Designing a minibinder against a NADAR domain-containing protein

The target is a NADAR domain-containing protein from the Patescibacteria group: MLPLEIFYIYFSPYTAHAIEIDGVVYPTLEHAYQCARYTDPKIIAEIISAKSPVKAWKASSKYKHLQIPEFKTGEHKLKIMEKLMRLKTEQHEEIQKALIDSGDLEIVKHIVTPPPGDSFWDDGEDGKGLNHIGKIWMKIREGLIDAT

The starting binder is: MSRRRRRRREFRRYLRKVLREARKEKPKQLEEFRRFQNLTEEDEKDIREFFAQQDKNIAENLIRRFEKEQ

This is the structural model for those sequences.
Amino acid sequence: MLPLEIFYIYFSPYTAHAIEIDGVVYPTLEHAYQCARYTDPKIIAEIISAKSPVKAWKASSKYKHLQIPEFKTGEHKLKIMEKLMRLKTEQHEEIQKALIDSGDLEIVKHIVTPPPGDSFWDDGEDGKGLNHIGKIWMKIREGLIDAT
Amino acid sequence: MSRRRRRRREFRRYLRKVLREARKEKPKQLEEFRRFQNLTEEDEKDIREFFAQQDKNIAENLIRRFEKEQ
């Protein structure tokens, strides 16, 4: 299976693989990531109640001016995203299997029509984006293969 | 028939197979959303638009990769 097939079926933050943290269930990784921007329980509750990851992103966008200062840095974004991706992996055997089955293939988040910006998470239109989501998945995969 | 034309036919068959596999997973993902929340008709439309964008991303990535390797 090519990395592109695996990404959109299993590895996208938008897939319906719920994450539980301290008894709180987030319907997708995207819900959990957007909630991590805030400390206000009313904002967090609104995001969790969003009916889709698109709506979770939209709900969060209304409050972006209230996000914690750490979320202005790439370092913090990477730390939070990796934590959530590891939880998704730990809590879903199907994700573990997909990572192992991908072997040593490059995992890439490709967006056909990216918004203007630096392509921090994806590979960009020219393939020169930073692809941080793919890099984190490959790092997690390496740890899984080493432990088996 | 040239080697290039044979490769394109095989690629198209593979692309259809990939999209069919992705479409099998969408009902499973929709069911998981329904387990956690009461979805409206508008909510299901939003999720279907996400699925359509997912299919477009898959197809365009595979086409781009196929063209680069030619």
């Amino acid at each position: 299976m090519l990395p592109l097939e695996i990404f959109y079926i299993y590895f996208s933050p938008y897939t319906a693989h719920a994450i539980e943290i301290d008894g709180v269930v987030y319907p997708t990784l995207e819900h959990a990531y957007q909630c991590a921007r805030y400390t206000d329980p009313k904002i967090i509750a609104e995001i969790i109640s969003a009916k889709s990851p698109v709506k979770a992103w939209k709900a969060s966008s209304k409050y972006k001016h209230l996000q914690i200062p750490e979320f202005k840095t790439g370092e913090h974004k990477l730390k939070i995203m990796e934590k959530l991706m590891r939880l998704k992996t730990e809590q879903h055997e199907e994700i573990q299997k997909a990572l192992i089955d991908s072997g040593d293939l490059e995992i890439v988040k490709h967006i056909v029509t990216p918004p203007p910006g630096d392509s921090f998470w994806d590979d960009g239109e020219d393939g020169k984006g930073l692809n941080h989501i793919g890099k984190i998945w490959m790092k997690i995969r390496e740890g899984l293969i080493d432990a088996t | 028939m040239s080697r290039r034309r044979r490769r394109r036919r095989e690629f198209r068959r593979y692309l259809r197979k990939v999209l069919r596999e992705a479409r099998k997973e969408k009902p499973k993902q929709l069911e998981e959303f329904r387990r956690f929340q009461n979805l409206t008709e508008e909510d299901e439309k939003d999720i279907r638009e996400f699925f359509a964008q997912q299919d477009k991303n898959i197809a365009e990535n595979l086409i781009r990769r196929f063209e680069k390797e030619q």

Every structure and effect described here comes from a computed prediction of the interface, not from a measurement.

What do Q29Y in the binder's first helix and D46Y in its second do? They are predicted to be harmful and are dropped. Neither this variant nor the starting binder has a reliable placement on the target, so contacts cannot explain why.

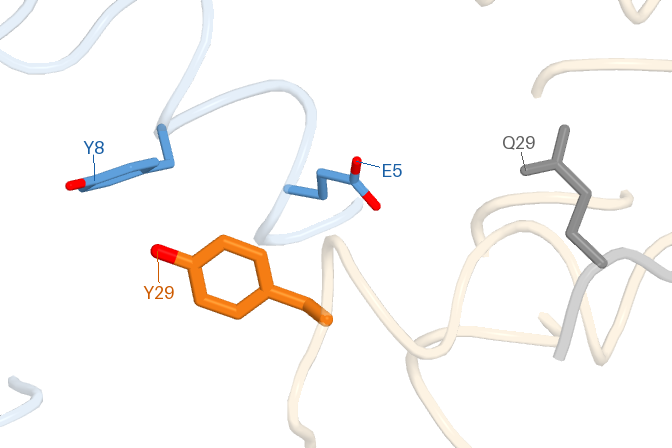
Q29Y is shown near target E5 and Y8, with the old side chain overlaid in gray, the new one in orange and target residues in blue. Throughout, dashed lines are the polar contacts of just the one model drawn; the text follows the consensus of the predictions, so the two can differ.

How do E32D in the first helix and R65E in the second fare? The pair underperforms in silico. Shortening one acid and reversing a charge leaves the pose unresolved, and the starting binder remains the parent sequence.

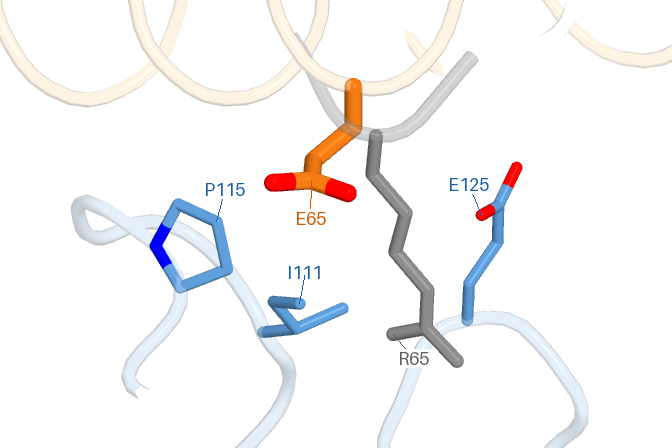
R65E is overlaid near target I111, P115 and E125.

What happens with N57D and N61Y, both in the second helix? This variant outperforms the parent sequence in silico and replaces it. A defined pose appears: binder D57 lies against target H110 and I111 and hydrogen-bonds to the V112 backbone, while binder Y61 meets target V108 and H110. The ring plausibly offers more packing surface than asparagine, though neither substitution is tested alone.

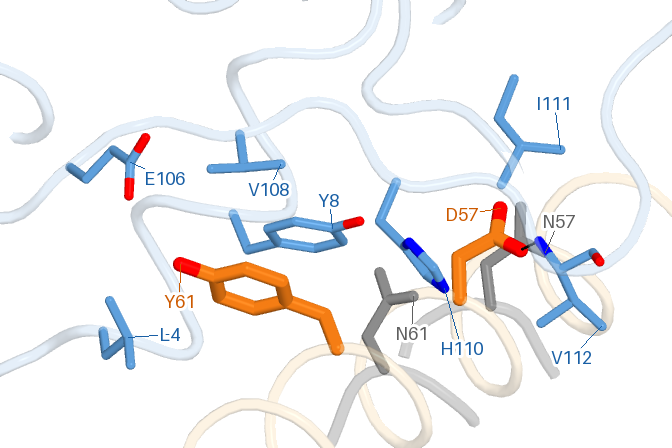
N57D and N61Y appear with target residues including V108, H110, I111 and V112.

What follows from K17Y in the first helix and Q54V in the second? They are predicted to do harm. Binder K17 only grazes target M1, but binder Q54 hydrogen-bonds to the backbone of target I9. Valine's side chain cannot do that, which may contribute to the pose becoming uncertain.

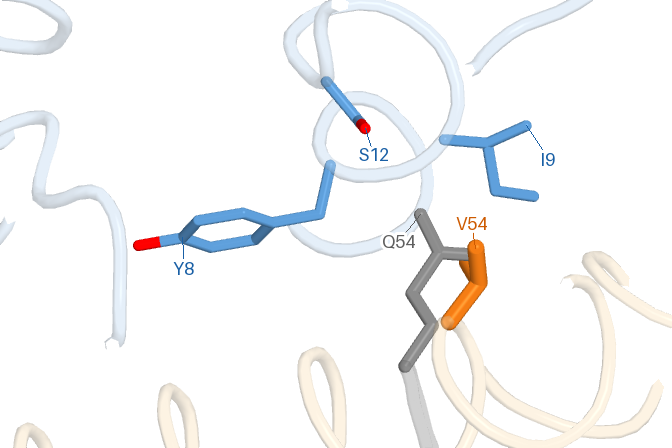
Q54V is shown with target Y8, I9 and S12.

How does the second helix take R64T and R65W? The variant underperforms badly in silico and has no dependable pose. In the parent sequence, R65 brushes target L4, while R64 rests on target H110 and hydrogen-bonds to the E125 backbone. Threonine probably lacks the reach for that.

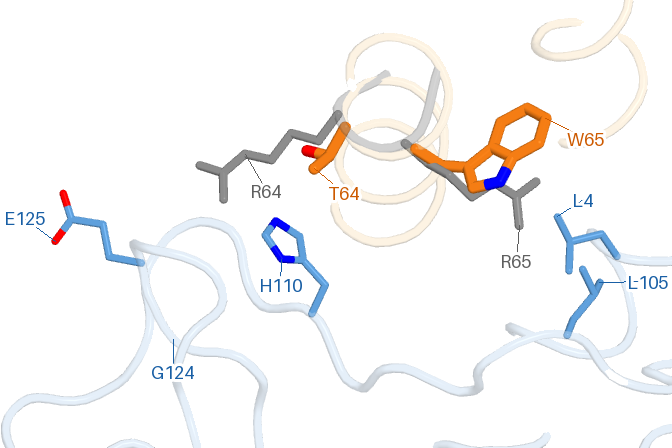
R64T and R65W are laid onto the earlier pose near target L4, H110 and E125.

What about binder Y14R in the first helix with D57Q in the second? Together they are predicted to be very harmful. A charge replaces the ring against target L4, and a longer, neutral side chain replaces the aspartate bonded to the target V112 backbone. Either could explain why the placement becomes unreliable.

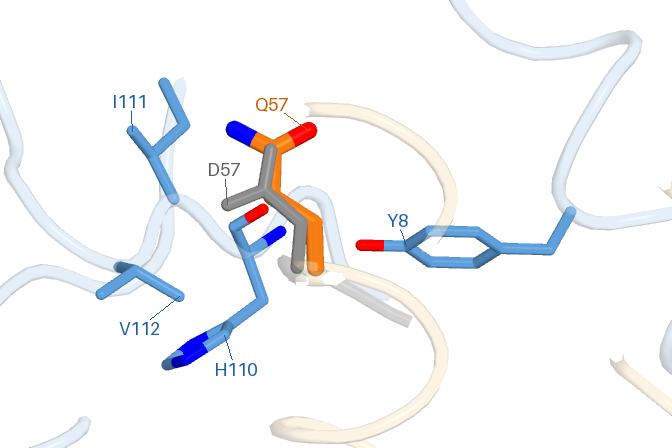
D57Q is laid onto the earlier pose near target H110, I111 and V112.

How do F36S in the first helix and N38E in the loop perform? They underperform in silico, leaving no clear pose. Binder N38 hardly reaches target K51, whereas binder F36 covers target A18 and V25, a nonpolar patch that small, polar serine probably suits poorly.

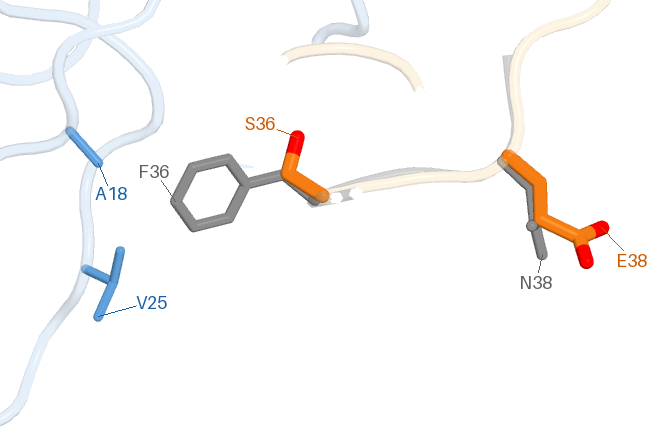
F36S and N38E appear with target A18 and V25.

Where do Q29S in the first helix and R64A in the second lead? The predicted effect is strongly harmful. Both side chains shrink, one at target T15 and the other at target H110 and E125, and the pose becomes uncertain. A second setback involving binder R64 suggests that it matters, although neither trial isolates it.

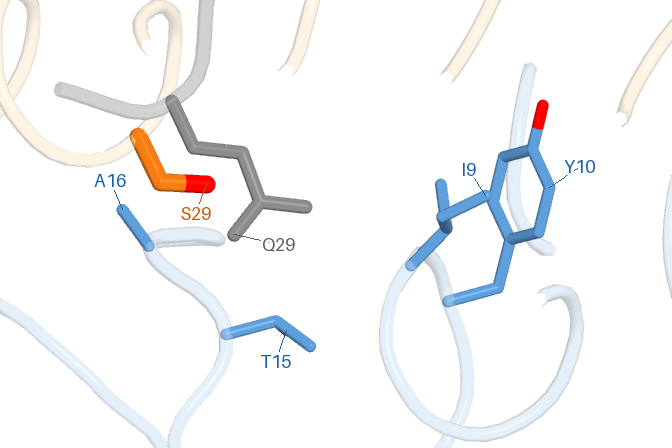
Q29S is shown with target I9, Y10, T15 and A16.

What comes of Q53N and E60H in the second helix? The variant outperforms the parent sequence by a wide margin in silico, and both substitutions are kept. Neither new residue touches the target steadily, although the old Q53 grazes target V112 and the old E60 hydrogen-bonds to target H110.

The benefit may come from a shift in pose. Binder K17 now forms a salt bridge with target E5, and binder D46 and F50 meet target K55 and P53, respectively. Binder E25 gives up a hydrogen bond to target Y10 but escapes the like charge of target E94.

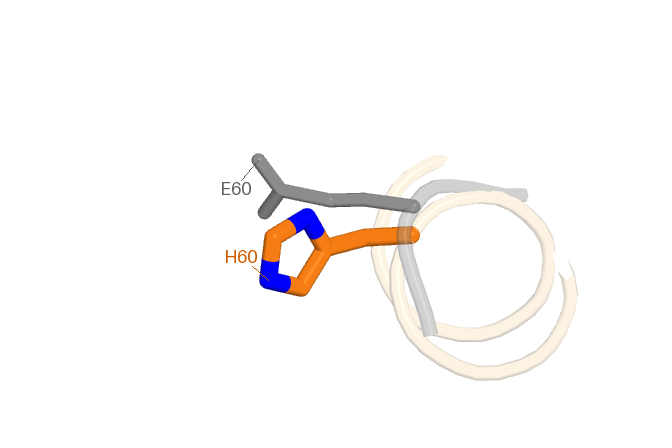
E60H is shown with the old binder laid onto the new pose and no target residue close enough to draw.

How do F36Q in the first helix and Y61N in the second compare with this parent sequence? They underperform in silico. Binder Q36 trades target A18 and V25 for P27, while binder N61 still touches target H110 but loses the hydrogen bond to it and the contact with target L4. The binder shifts and loses salt bridges to target E5 and E94, suggesting that one or both rings help position it.

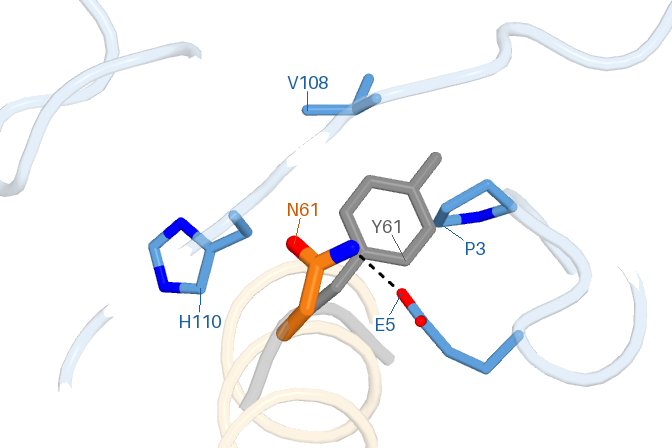
Y61N is overlaid near target P3, E5, V108 and H110.

What is the effect of A22L in the first helix with Q54E in the second? The pair is predicted to be helpful and joins the parent sequence. Leucine rests against target E5, which alanine only skims, and glutamate keeps glutamine's contact with target Y8. Elsewhere, binder F33 leaves target P53 and joins binder Q37 on target P27, and binder Y61 reaches target V112. The gain may therefore be spread across the interface.

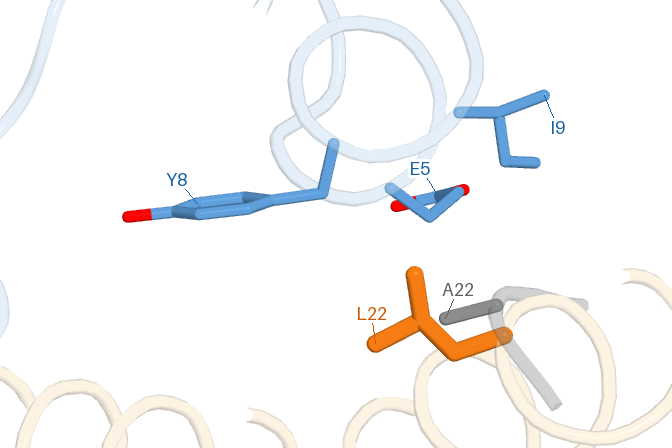
A22L appears with target E5, Y8 and I9.

What if the first helix carries L22Y and Q29A? This trial underperforms severely in silico, with no trustworthy pose. Tyrosine may be too bulky where leucine meets target E5, or alanine too short to replace glutamine against target A16.

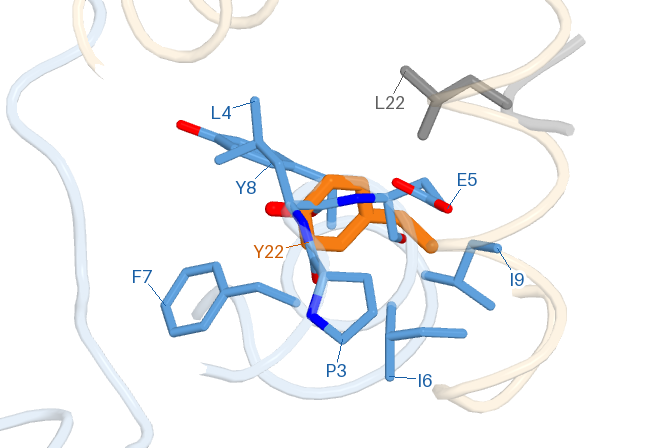
L22Y is laid onto the earlier pose beside target P3 through I9.

How do Q37R in the loop and I58E in the second helix turn out? They are predicted to be highly harmful. In the parent sequence, Q37 contacts target P27 and K51, and I58 contacts target L4 and Y8. Arginine beside a lysine, or an acid against nonpolar surface, could account for the loss of a defined pose.

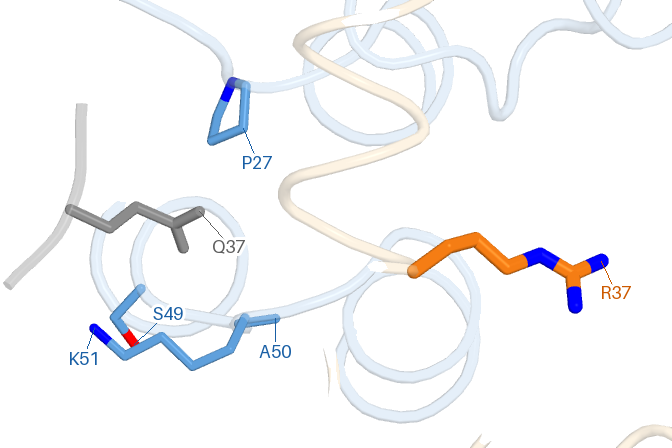
Q37R is laid onto the earlier pose near target P27, A50 and K51.

What do E32Q in the first helix and Y61H in the second bring? The design greatly underperforms in silico. Binder E32 has only a glancing contact with target A16 to lose, but binder Y61 spans target L4, H110, I111 and V112. Neither replacement holds a steady contact in the shifted pose, suggesting that histidine's smaller, more polar ring cannot stand in for tyrosine.

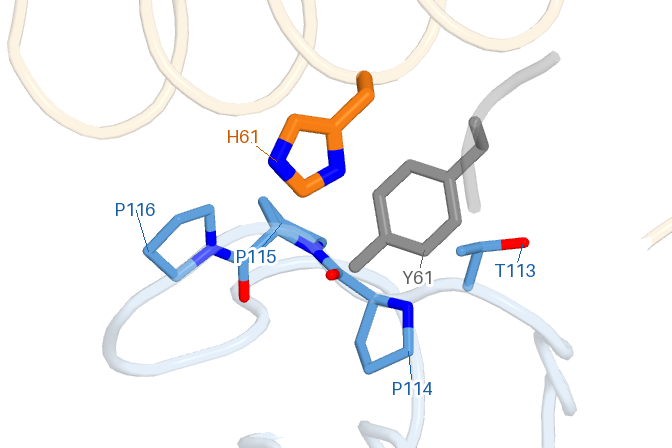
Y61H is overlaid near target T113, P114, P115 and P116.

And E32F in the first helix with F50N in the second? These are predicted to be very harmful, and the pose is unresolved. Binder E32 is marginal at target A16, while binder F50 lies across target Y14, S52, P53 and V54. A small amide probably cannot cover that patch.

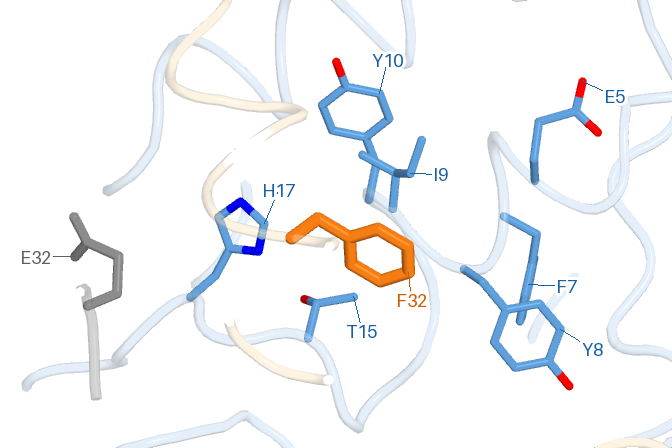
E32F is laid onto the earlier pose near target residues including I9, Y10, T15 and H17.

What results from Q29N in the first helix and I58S in the second? The variant underperforms sharply in silico and cannot be placed reliably. Asparagine may fall short of target A16, and serine offers little of the nonpolar surface that isoleucine sets against target L4 and Y8.

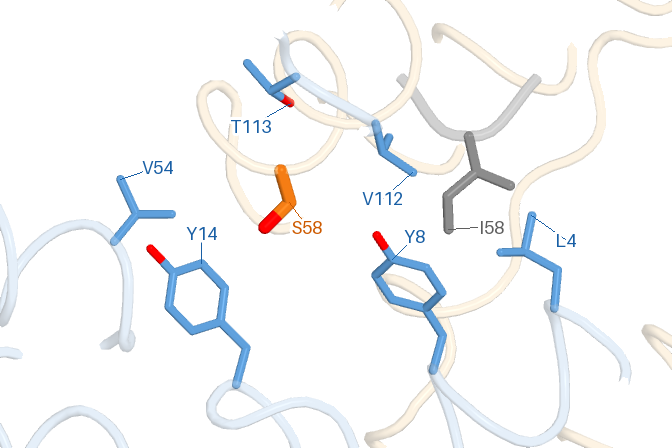
I58S is laid onto the earlier pose near target residues including L4, Y8 and V112.

What happens when the second helix takes F50W and D57Y? The pair is predicted to be harmless, performing about the same, so the parent sequence stays. Tryptophan keeps phenylalanine's partners, and tyrosine exchanges a hydrogen bond to target T113 for packing along target V112, T113 and P114. Binder R64 loses its hydrogen bond to the target V112 backbone, so gains and losses may cancel.

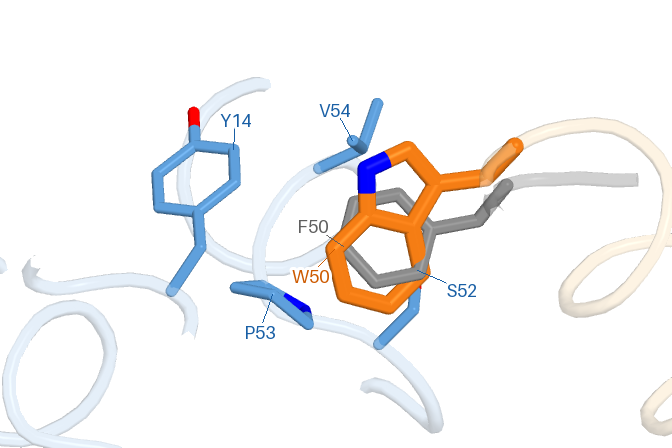
F50W appears with target Y14, S52, P53 and V54.

How does the same helix respond to F50T and Y61N? The substitutions are predicted to be severely harmful. Threonine retains target Y14 and V54 but loses S52 and P53, while asparagine touches only target H110. The pose shifts, taking binder E21 and L22 off target E5, which again suggests that large rings help hold the binder in place.

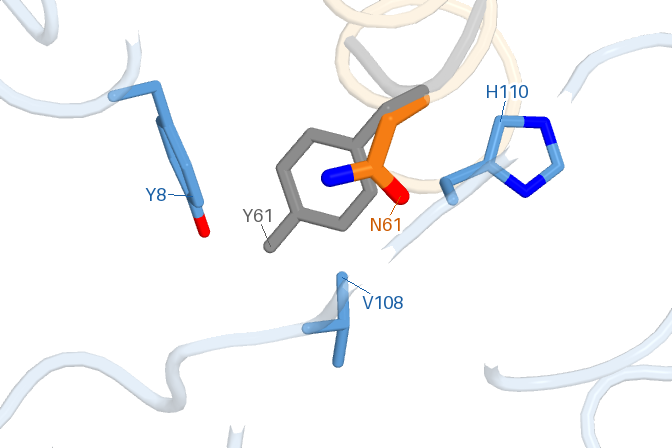
Y61N is overlaid near target Y8, V108 and H110.

What do binder Y14F in the first helix and Q37S in the loop do? They underperform by a wide margin in silico. Phenylalanine loses tyrosine's faint contacts with target L4 and E5, and serine keeps target K51 but not P27. The binder also moves, so its F33 leaves target P27 and its Y61 leaves target I111 and V112. These indirect losses may explain why modest substitutions cost so much.

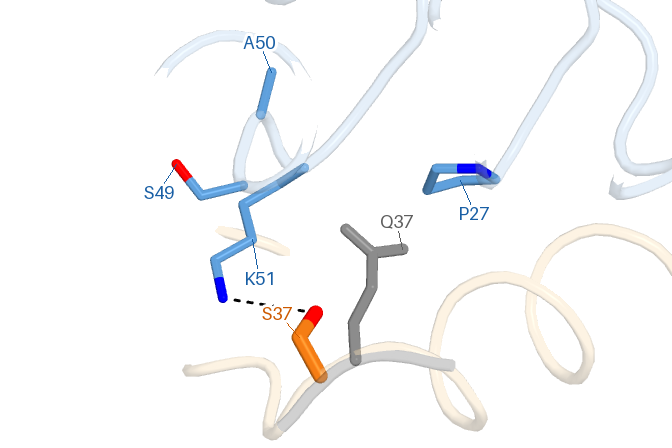
Q37S is shown with target P27, S49, A50 and K51.

The best design carries A22L, Q53N, Q54E, N57D, E60H and N61Y, has a confidently predicted interface and far outperforms the starting binder in silico. Its sequence is: MSRRRRRRREFRRYLRKVLRELRKEKPKQLEEFRRFQNLTEEDEKDIREFFANEDKDIAHYLIRRFEKEQ

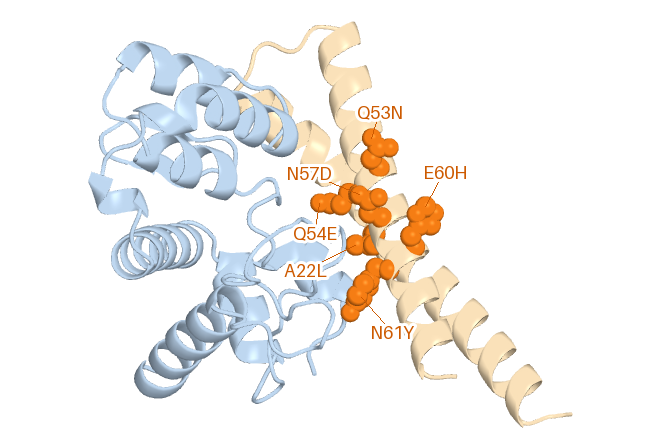
The final complex shows the target in pale blue and the binder in pale orange, with side chains that differ from the start as orange spheres.

What does this target want from a binder? Because substitutions come in pairs, each position's role is an inference, but the predictions favor aromatic and nonpolar anchors on both helices. These are tyrosine at binder position 61 against target L4 and H110 through V112, phenylalanine or tryptophan at 50 over target Y14 and S52 through V54, isoleucine at 58 against target L4 and Y8, and phenylalanines at 33 and 36 on target P27 and V25, respectively.

Around these anchors, the predictions favor leucine at binder position 22, glutamines at 29 and 37, and arginine at 64, with binder K17, K28 and D46 pairing with target E5, E94 and K55. Binder N53 and H60 are favored together despite making no steady contact, and position 57 takes aspartate or, alongside W50, tyrosine. The changes to avoid are those that make the anchors small, polar or charged, or that shorten the binder's side chains at 29, 37 and 64.